# A three-helix minibinder against a bacterial hydrolase

The target is a bacterial L-2-amino-thiazoline-4-carboxylic acid hydrolase, or possibly one domain of it.

Target sequence: MKGKMLYDLSKVGLLSRREIEARISGPLIRAFIEEFGEEKVLSVAERVISALGKGTGTEIAKGSAGGNGIEDFAREYIFKGSRPVEEGAPQDLSGKGSPGQGGEGKRYLSEGNAIEFLLYERGRERLFLDVIHCRFADMYRELGLSELGYLLSCGRDFALIEGFNPEIRLKRTKTLMEGGNCCDFRIEMKNL

Starting binder, 64 residues: SDEDSLKLLFYLLAAVDALLNGDDDFYEEYQEAKDAFYERFGSADDPEVQEAFDIIDELFEENN

Folding the sequences together gives this model.
Amino acid sequence: MKGKMLYDLSKVGLLSRREIEARISGPLIRAFIEEFGEEKVLSVAERVISALGKGTGTEIAKGSAGGNGIEDFAREYIFKGSRPVEEGAPQDLSGKGSPGQGGEGKRYLSEGNAIEFLLYERGRERLFLDVIHCRFADMYRELGLSELGYLLSCGRDFALIEGFNPEIRLKRTKTLMEGGNCCDFRIEMKNL
Amino acid sequence: SDEDSLKLLFYLLAAVDALLNGDDDFYEEYQEAKDAFYERFGSADDPEVQEAFDIIDELFEENN
Repeated sequence: MKGKMLYDLSKVGLLSRREIEARISGPLIRAFIEEFGEEKVLSVAERVISALGKGTGTEIAKGSAGGNGIEDFAREYIFKGSRPVEEGAPQDLSGKGSPGQGGEGKRYLSEGNAIEFLLYERGRERLFLDVIHCRFADMYRELGLSELGYLLSCGRDFALIEGFNPEIRLKRTKTLMEGGNCCDFRIEMKNL
Repeated sequence: SDEDSLKLLFYLLAAVDALLNGDDDFYEEYQEAKDAFYERFGSADDPEVQEAFDIIDELFEENN
């Protein structure tokens, strides 16, 4: 019996997709770095990954029946397949920590439990959340590719949001991938 | 040239993305890039690189 690949393309979630990409792109990028040096190779790879991210954002916007505002982005991408965590959890949901410290807000798990995040604000003008656990970062570490995780995953986010709607701006000052205590996503309209 | 060799990386990354979206339009470009990779780097003895190309080859088979 011909074994099917574990990667049924019609059913691949984002975490699995990033792992497939890492198993291909990681060794290739390293081979090119060894021959041509890190600066040149990472510049080319960043350009490609950003272009792919921008294309993904454009496709999400095309599929958005409600438009391309921040609430549409939240519905079509950030919250698609997500669920709130533990409605019966301990009542320490008051948010004792500040935003950006990974300490307060309503807690969610993304599709496939790929990330856990704290939501602070979701509306037409702003989408503010902190990612407090990231299985993508765990995956790159397990593959021995930690130094490429930002490039191959987090680095797409700015271009993806631009591709969805260039009037929306992402501000993010730290990531779990880079050793921060959270990923502090602050998504808002450029002309507030 | 170095610039031509770095274009190989672009084609390889783009082919992977297209394949994961179910688009095999890059098959001929991928084959050219793979051949050029081996010509530039020799028969790659790196098992991780060989596995990378094997995964890409299998992704093309799944799209057919």

The site is mostly helical. The target's Ile24, Leu28, Phe32, Phe36, Val44 and Val48 form a hydrophobic surface, bordered by charged residues such as Arg17, Arg23, Glu35 and Lys40. The binder lays its first helix along this surface, while its second approaches the two phenylalanines and its third covers Ile24 and Pro27.

All structures and effects here are computational: a prediction, not an assay, decides each outcome. Each mutant is made from and compared with the reference, the best design up to that point.

## The flanks of the hydrophobic surface

The first mutant is F10E+E62Q. The binder's Phe10, in helix 1, rests on the target's Val48, and its Glu62, at the end of helix 3, grazes the target's Met5. Consider the prediction for this pair, which is much improved binding. Both swaps enter the reference.

Glu10 lies against the target's Val44 and Val48 and forms a salt bridge with Arg47, while Gln62 has no lasting contact. A side chain with a nonpolar stem and a polar tip may suit this border better than phenylalanine, although the two swaps cannot be credited separately.

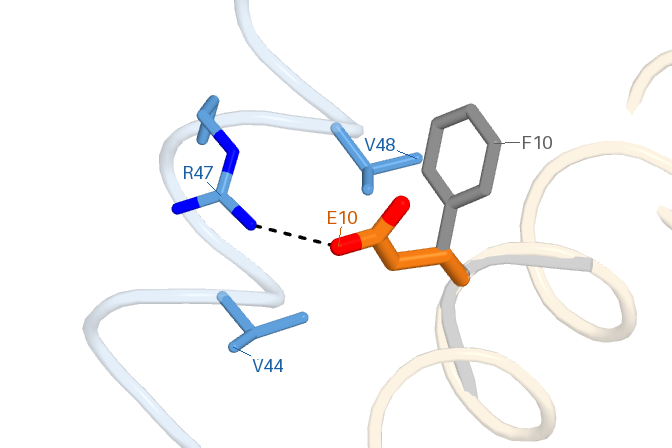
The F10E swap beside the target's Val44, Arg47 and Val48, with the old side chain gray, the new one orange and target residues blue. Here and below, any dashes link polar atoms that lie close in one sampled model; the discussion ignores those that don't recur across predictions.

E48D shortens an acidic side chain in helix 3. The binder's Glu48 sits on the target's Pro27 and forms a salt bridge with Arg30. For this variant, the interface is predicted to bind better, and Asp48 is carried forward.

Asp48 keeps the Pro27 contact but gives up the salt bridge, so the contacts alone do not explain the gain. Perhaps a shorter, less flexible side chain settles more easily against the proline ring.

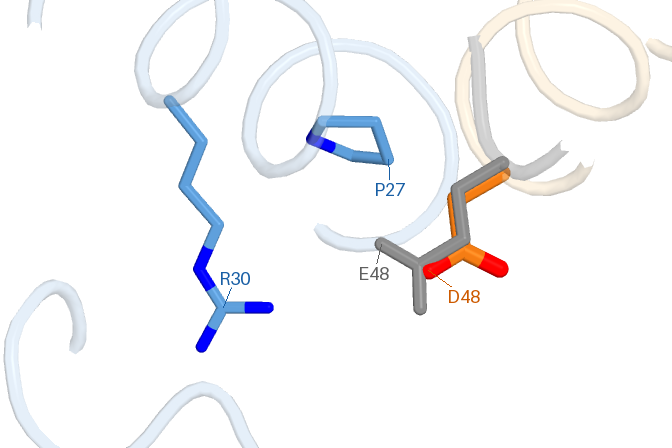
The E48D swap with the target's Pro27 and Arg30.

D24E+F60I changes the binder's loop residue Asp24, which touches the target's Met5, and its helix 3 residue Phe60, which touches Gly3, Lys4 and Met5. Upon these swaps, the modelled complex forms about as readily, and the reference stays.

Neither new side chain holds a steady contact with the target. Since losing these contacts costs so little, the target's N-terminal stretch probably contributes little to the interface.

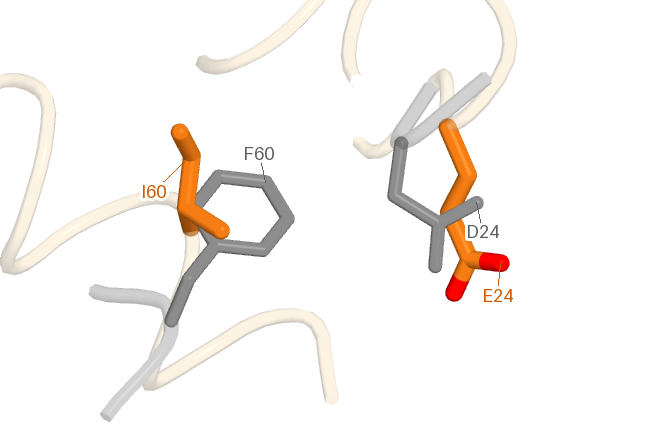
D24E+F60I, with the old binder laid onto the new pose and no target residue close enough to be drawn.

## Helix 2 and the target's phenylalanines

Y27E+F41V replaces two aromatic residues in helix 2. The binder's Tyr27 only brushes the target's Lys2, whereas its Phe41 lies against Phe32, Glu35 and Phe36. The likely effect is that binding gets stronger, and both swaps join the reference.

Glu27 makes no stable contact. Val41 still meets the target's Phe32 and Phe36, and trades Glu35 for Ala31. Elsewhere, the binder's Asp17 pairs with the target's Arg17, though it also comes near the like-charged Glu21. A compact hydrophobic side chain may nestle between the target's rings better than another ring does, but Glu27 could share in the gain.

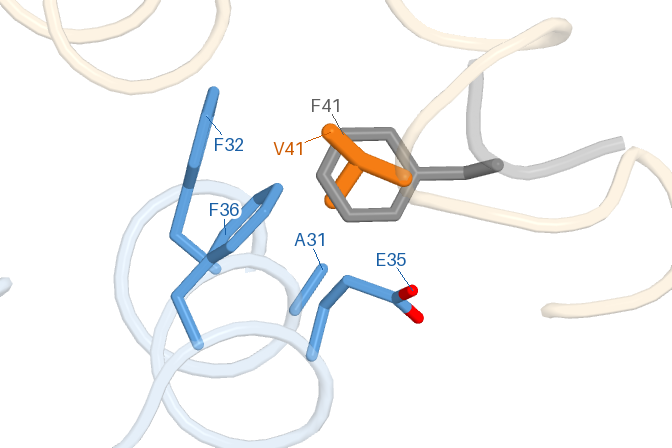
The F41V swap among the target's Ala31, Phe32, Glu35 and Phe36.

## Around the rim

E51Y removes the charge from the binder's Glu51, in helix 3, which forms a salt bridge with the target's Arg23. The swap likely leaves complex formation unaffected, and it is not kept.

Tyr51 makes only glancing contact with Arg23. The bridge seems dispensable, as exposed ion pairs often are, because water already solvates both partners well.

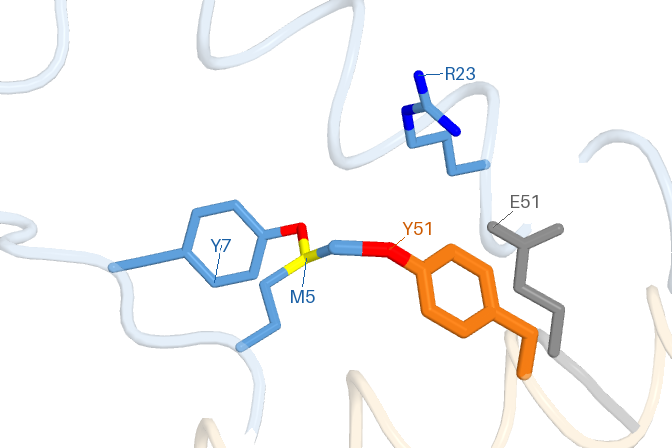
The E51Y swap near the target's Met5, Tyr7 and Arg23.

L19Y+R40Y places tyrosines at two marginal positions. The binder's Leu19, late in helix 1, skims the target's Leu9, and its Arg40, in helix 2, skims Glu35 and Phe36. This pair tends to worsen predicted binding greatly, so it is dropped.

Each tyrosine touches the same neighbours just as lightly. Elsewhere, the binder's Val41 loses the target's Phe36, its Leu20 stops packing on Arg17, and its Asp17 switches from Arg17 to Arg156. The rings may nudge the binder out of its seat without adding useful packing.

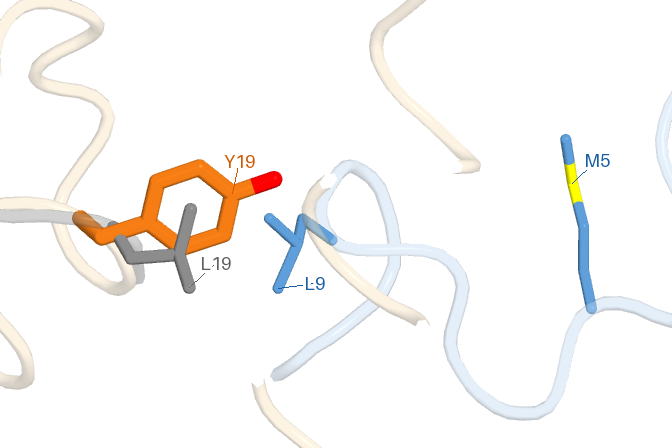
The L19Y swap near the target's Met5 and Leu9.

E10Y returns to the binder's Glu10, which pairs with the target's Arg47 and lies against Val48. For this variant, the computed interface binds no differently, and Glu10 remains.

Tyr10 spreads over the target's Val44, Arg47 and Val48, and that packing plausibly makes up for the lost salt bridge. A negative charge therefore seems optional here. What glutamate and tyrosine share is a polar tip on a body that can cover the valines.

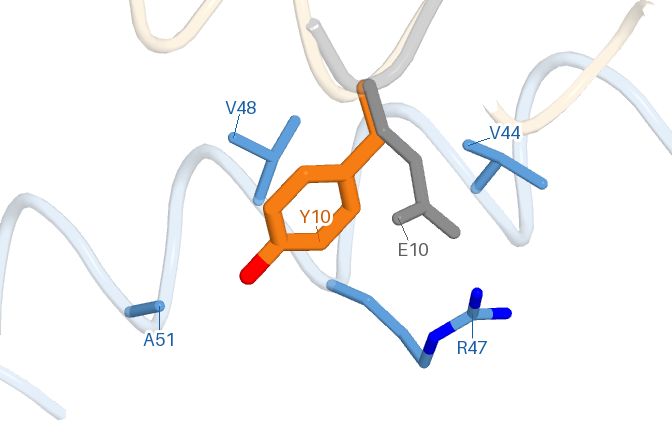
The E10Y swap with the target's Val44, Arg47, Val48 and Ala51.

F37A+Q62M changes the binder's Phe37, which reaches from helix 2 onto the target's Leu28, Ala31 and Phe32, and its Gln62, which just reaches Tyr7. Upon these swaps, the predicted complex forms far less readily, and neither is kept.

Ala37 scarcely reaches the target's Phe32, and the binder's Leu8 loses that ring too. Met62 gains a contact with the target's Leu9. A gap left in the hydrophobic centre by removing Phe37 is the most plausible cause, though that swap is not tested alone.

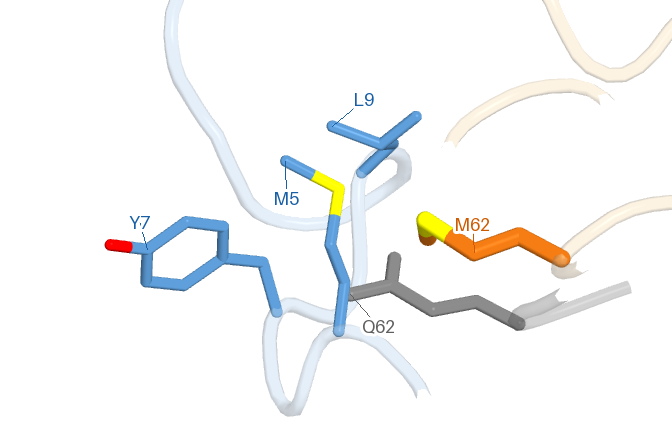
The Q62M swap near the target's Met5, Tyr7 and Leu9, with the old binder laid onto the new pose.

## The end of helix 1

L19Y now appears by itself, replacing the binder leucine that lightly touches the target's Leu9. The likely effect is that binding gets weaker, so Leu19 stays.

Tyr19 gains no firmer hold, and the binder's Asp17 loses its bridge to the target's Arg17. The bulky ring may disturb how this end of the helix sits. The loss is smaller than with L19Y+R40Y, suggesting that R40Y adds a cost of its own in that pair.

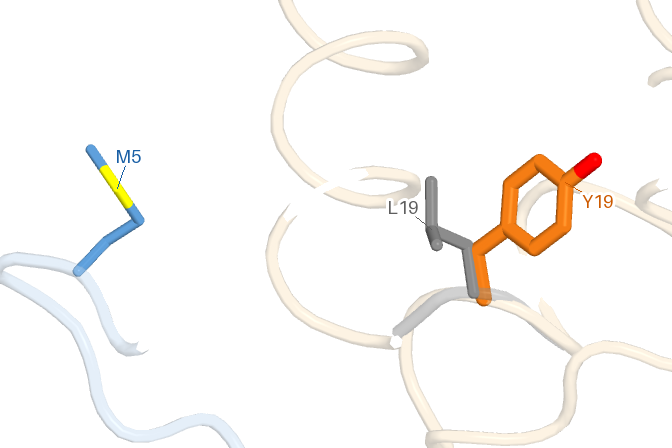
The L19Y swap near the target's Met5.

L20T+E51I alters the binder's Leu20, which lies against the target's Arg17, Ile20 and Glu21 and makes a backbone hydrogen bond to Arg17. It also replaces Glu51, the partner of the target's Arg23. The pair likely disfavors complex formation and is set aside.

Thr20 hydrogen-bonds to the target's Glu21 and touches Leu9, but leaves Arg17 and Ile20. The binder's Asp17 and Asn21 also lose their links to Arg17, and Ile51 has no steady partner. Because E51Y gives up the Arg23 bridge harmlessly, suspicion falls mainly on L20T, whose small polar side chain probably cannot replace leucine's packing.

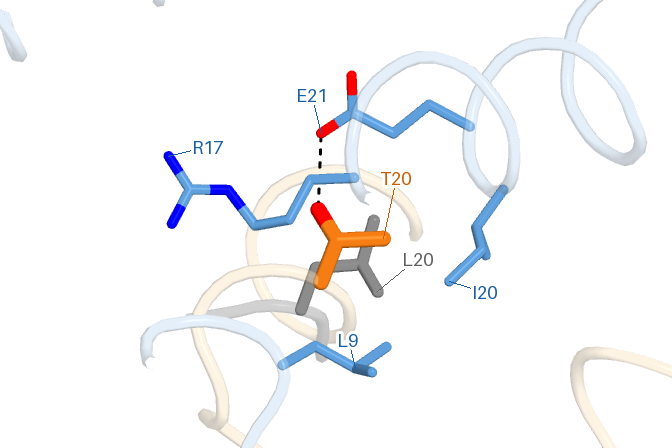
The L20T swap with the target's Leu9, Arg17, Ile20 and Glu21.

N21H+E51R changes two polar contacts: the hydrogen bond from the binder's Asn21 to the target's Arg17, and the bridge from its Glu51 to Arg23. These swaps tend to leave predicted binding alone, and the reference is unchanged.

Neither His21 nor Arg51 engages the target steadily, and the binder's Asp17 again parts from Arg17. These polar links appear expendable, which supports the idea that Leu20's packing matters more at this end.

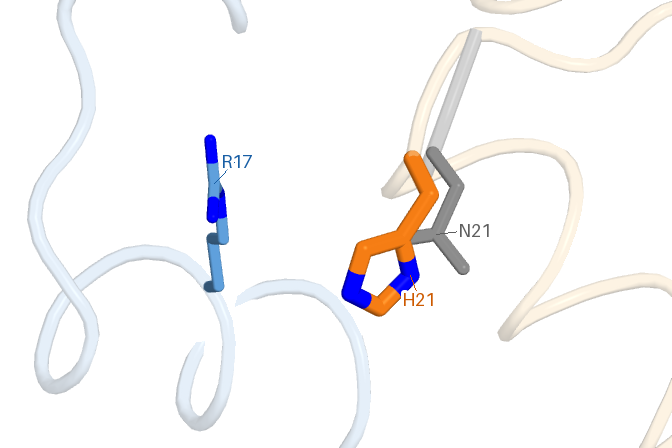
The N21H swap beside the target's Arg17.

## The middle of the interface

V41H+D48Y enlarges the binder's Val41, which sits among the target's Ala31, Phe32 and Phe36, and its Asp48, which rests on Pro27. For this variant, the interface is predicted to bind far worse, and both swaps are discarded.

No reliable binding arrangement emerges, so there are no new contacts to read. Histidine may be too polar for a spot that accepts valine and phenylalanine, or tyrosine may crowd the proline. Either or both could be responsible.

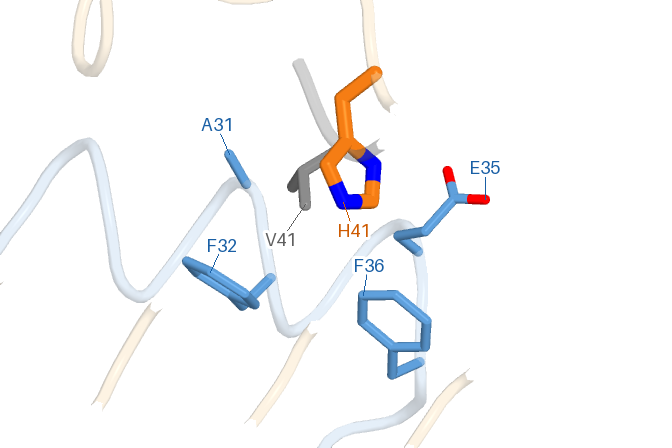
The V41H swap with the target's Ala31, Phe32, Glu35 and Phe36, the variant laid onto the earlier design's pose.

L8T+L9R replaces neighbouring leucines in the binder's first helix. Both lie against the target's Phe32, and the binder's Leu9 also meets Val44. Upon these swaps, the modelled complex forms much less readily, so the leucines stay.

Here too the binder's placement is too uncertain to interpret. In the reference pose, Thr8 would offer less hydrophobic surface and Arg9 would put a charge into a nonpolar groove. Burying an unpaired charge is costly, but the shares of the two swaps are unknown.

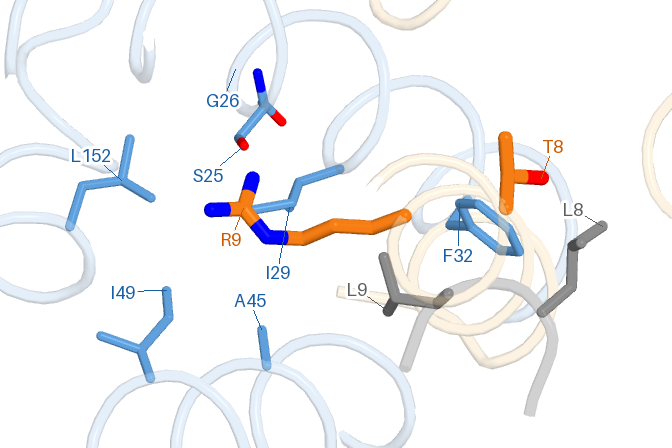
L8T+L9R near the target's Ile29, Phe32, Ala45 and Ile49, the variant laid onto the earlier design's pose.

## Outlying helix positions

A14M+L19S changes the binder's Ala14 and Leu19, which are in faint contact with the target's Val48 and Leu9, respectively. The likely effect is that binding gets neither stronger nor weaker, and the pair is not adopted.

Both new residues remain just as peripheral. Methionine's extra length seems to find nothing to fill, and position 19 appears to tolerate a small side chain more easily than a tyrosine.

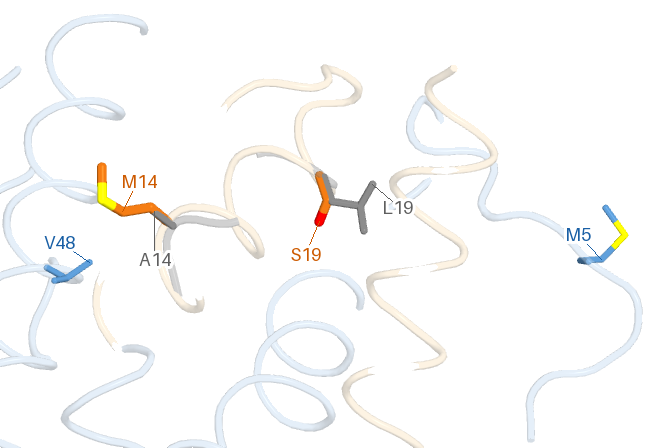
A14M+L19S with the target's Met5 and Val48.

D2R+N63L alters both ends of the binder. Its Asp2 touches the target's Phe36 and forms a salt bridge with Lys40, while its Asn63 has no regular partner. The pair likely leaves complex formation unaffected, so the reference stands.

Arg2 lies against the target's Phe36 and Lys40 without the bridge, and Leu63 reaches the target's Leu9. Either these outer contacts count for little, or a small gain offsets a small loss.

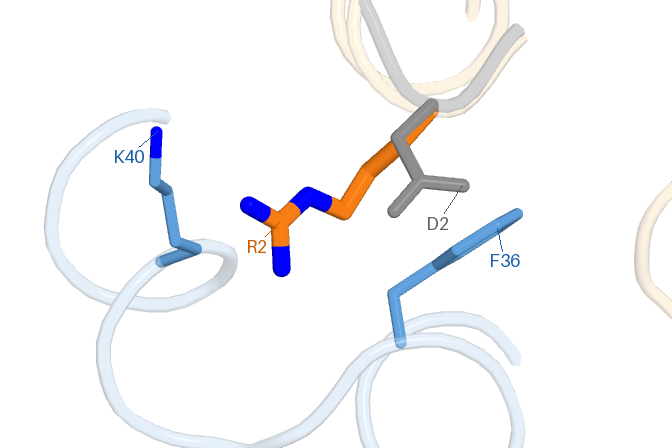
The D2R swap beside the target's Phe36 and Lys40.

## What the target wants

The best design is the reference established by Y27E+F41V, carrying F10E+Y27E+F41V+E48D+E62Q. It has a confidently modelled interface and is predicted to bind far better than the starting binder.

Final sequence: SDEDSLKLLEYLLAAVDALLNGDDDFEEEYQEAKDAFYERVGSADDPDVQEAFDIIDELFEQNN

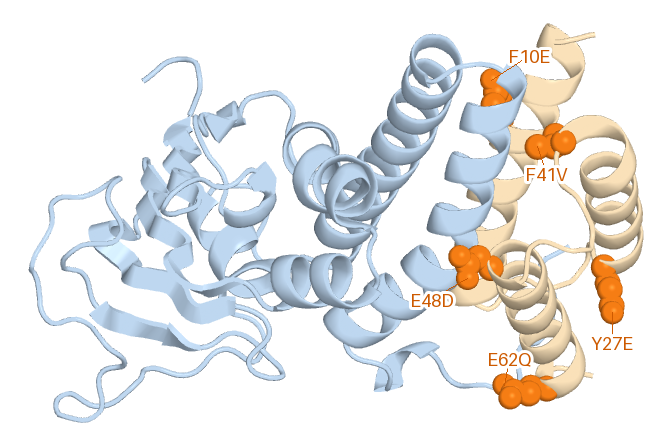
The final complex, with the target pale blue, the binder pale orange and the side chains that differ from the start as orange spheres.

The predictions favor a well-fitted hydrophobic centre around the target's Leu28, Phe32 and Phe36. On the binder, that means leucines at 8 and 9, a large aromatic at 37 and a compact nonpolar residue at 41, with Leu20 holding the far end against the target's Arg17 and Ile20. Evidence for these positions comes from paired swaps. The binder's Leu6, Leu13, Val16, Ala52, Phe53, Ile55 and Ile56 complete the modelled hydrophobic face but are untested.

At the border, the predictions favor a short aspartate at binder position 48, over the target's Pro27, and accept glutamate or tyrosine at 10, beside Arg47. Polar contacts from binder positions 2, 21 and 51 look optional, as do contacts with the target's N-terminus. The changes to avoid are polar or charged residues in the hydrophobic centre, shrinking the binder's Phe37 or Leu20, and tyrosine at 19, with bulky rings at 40 and 48 also under suspicion.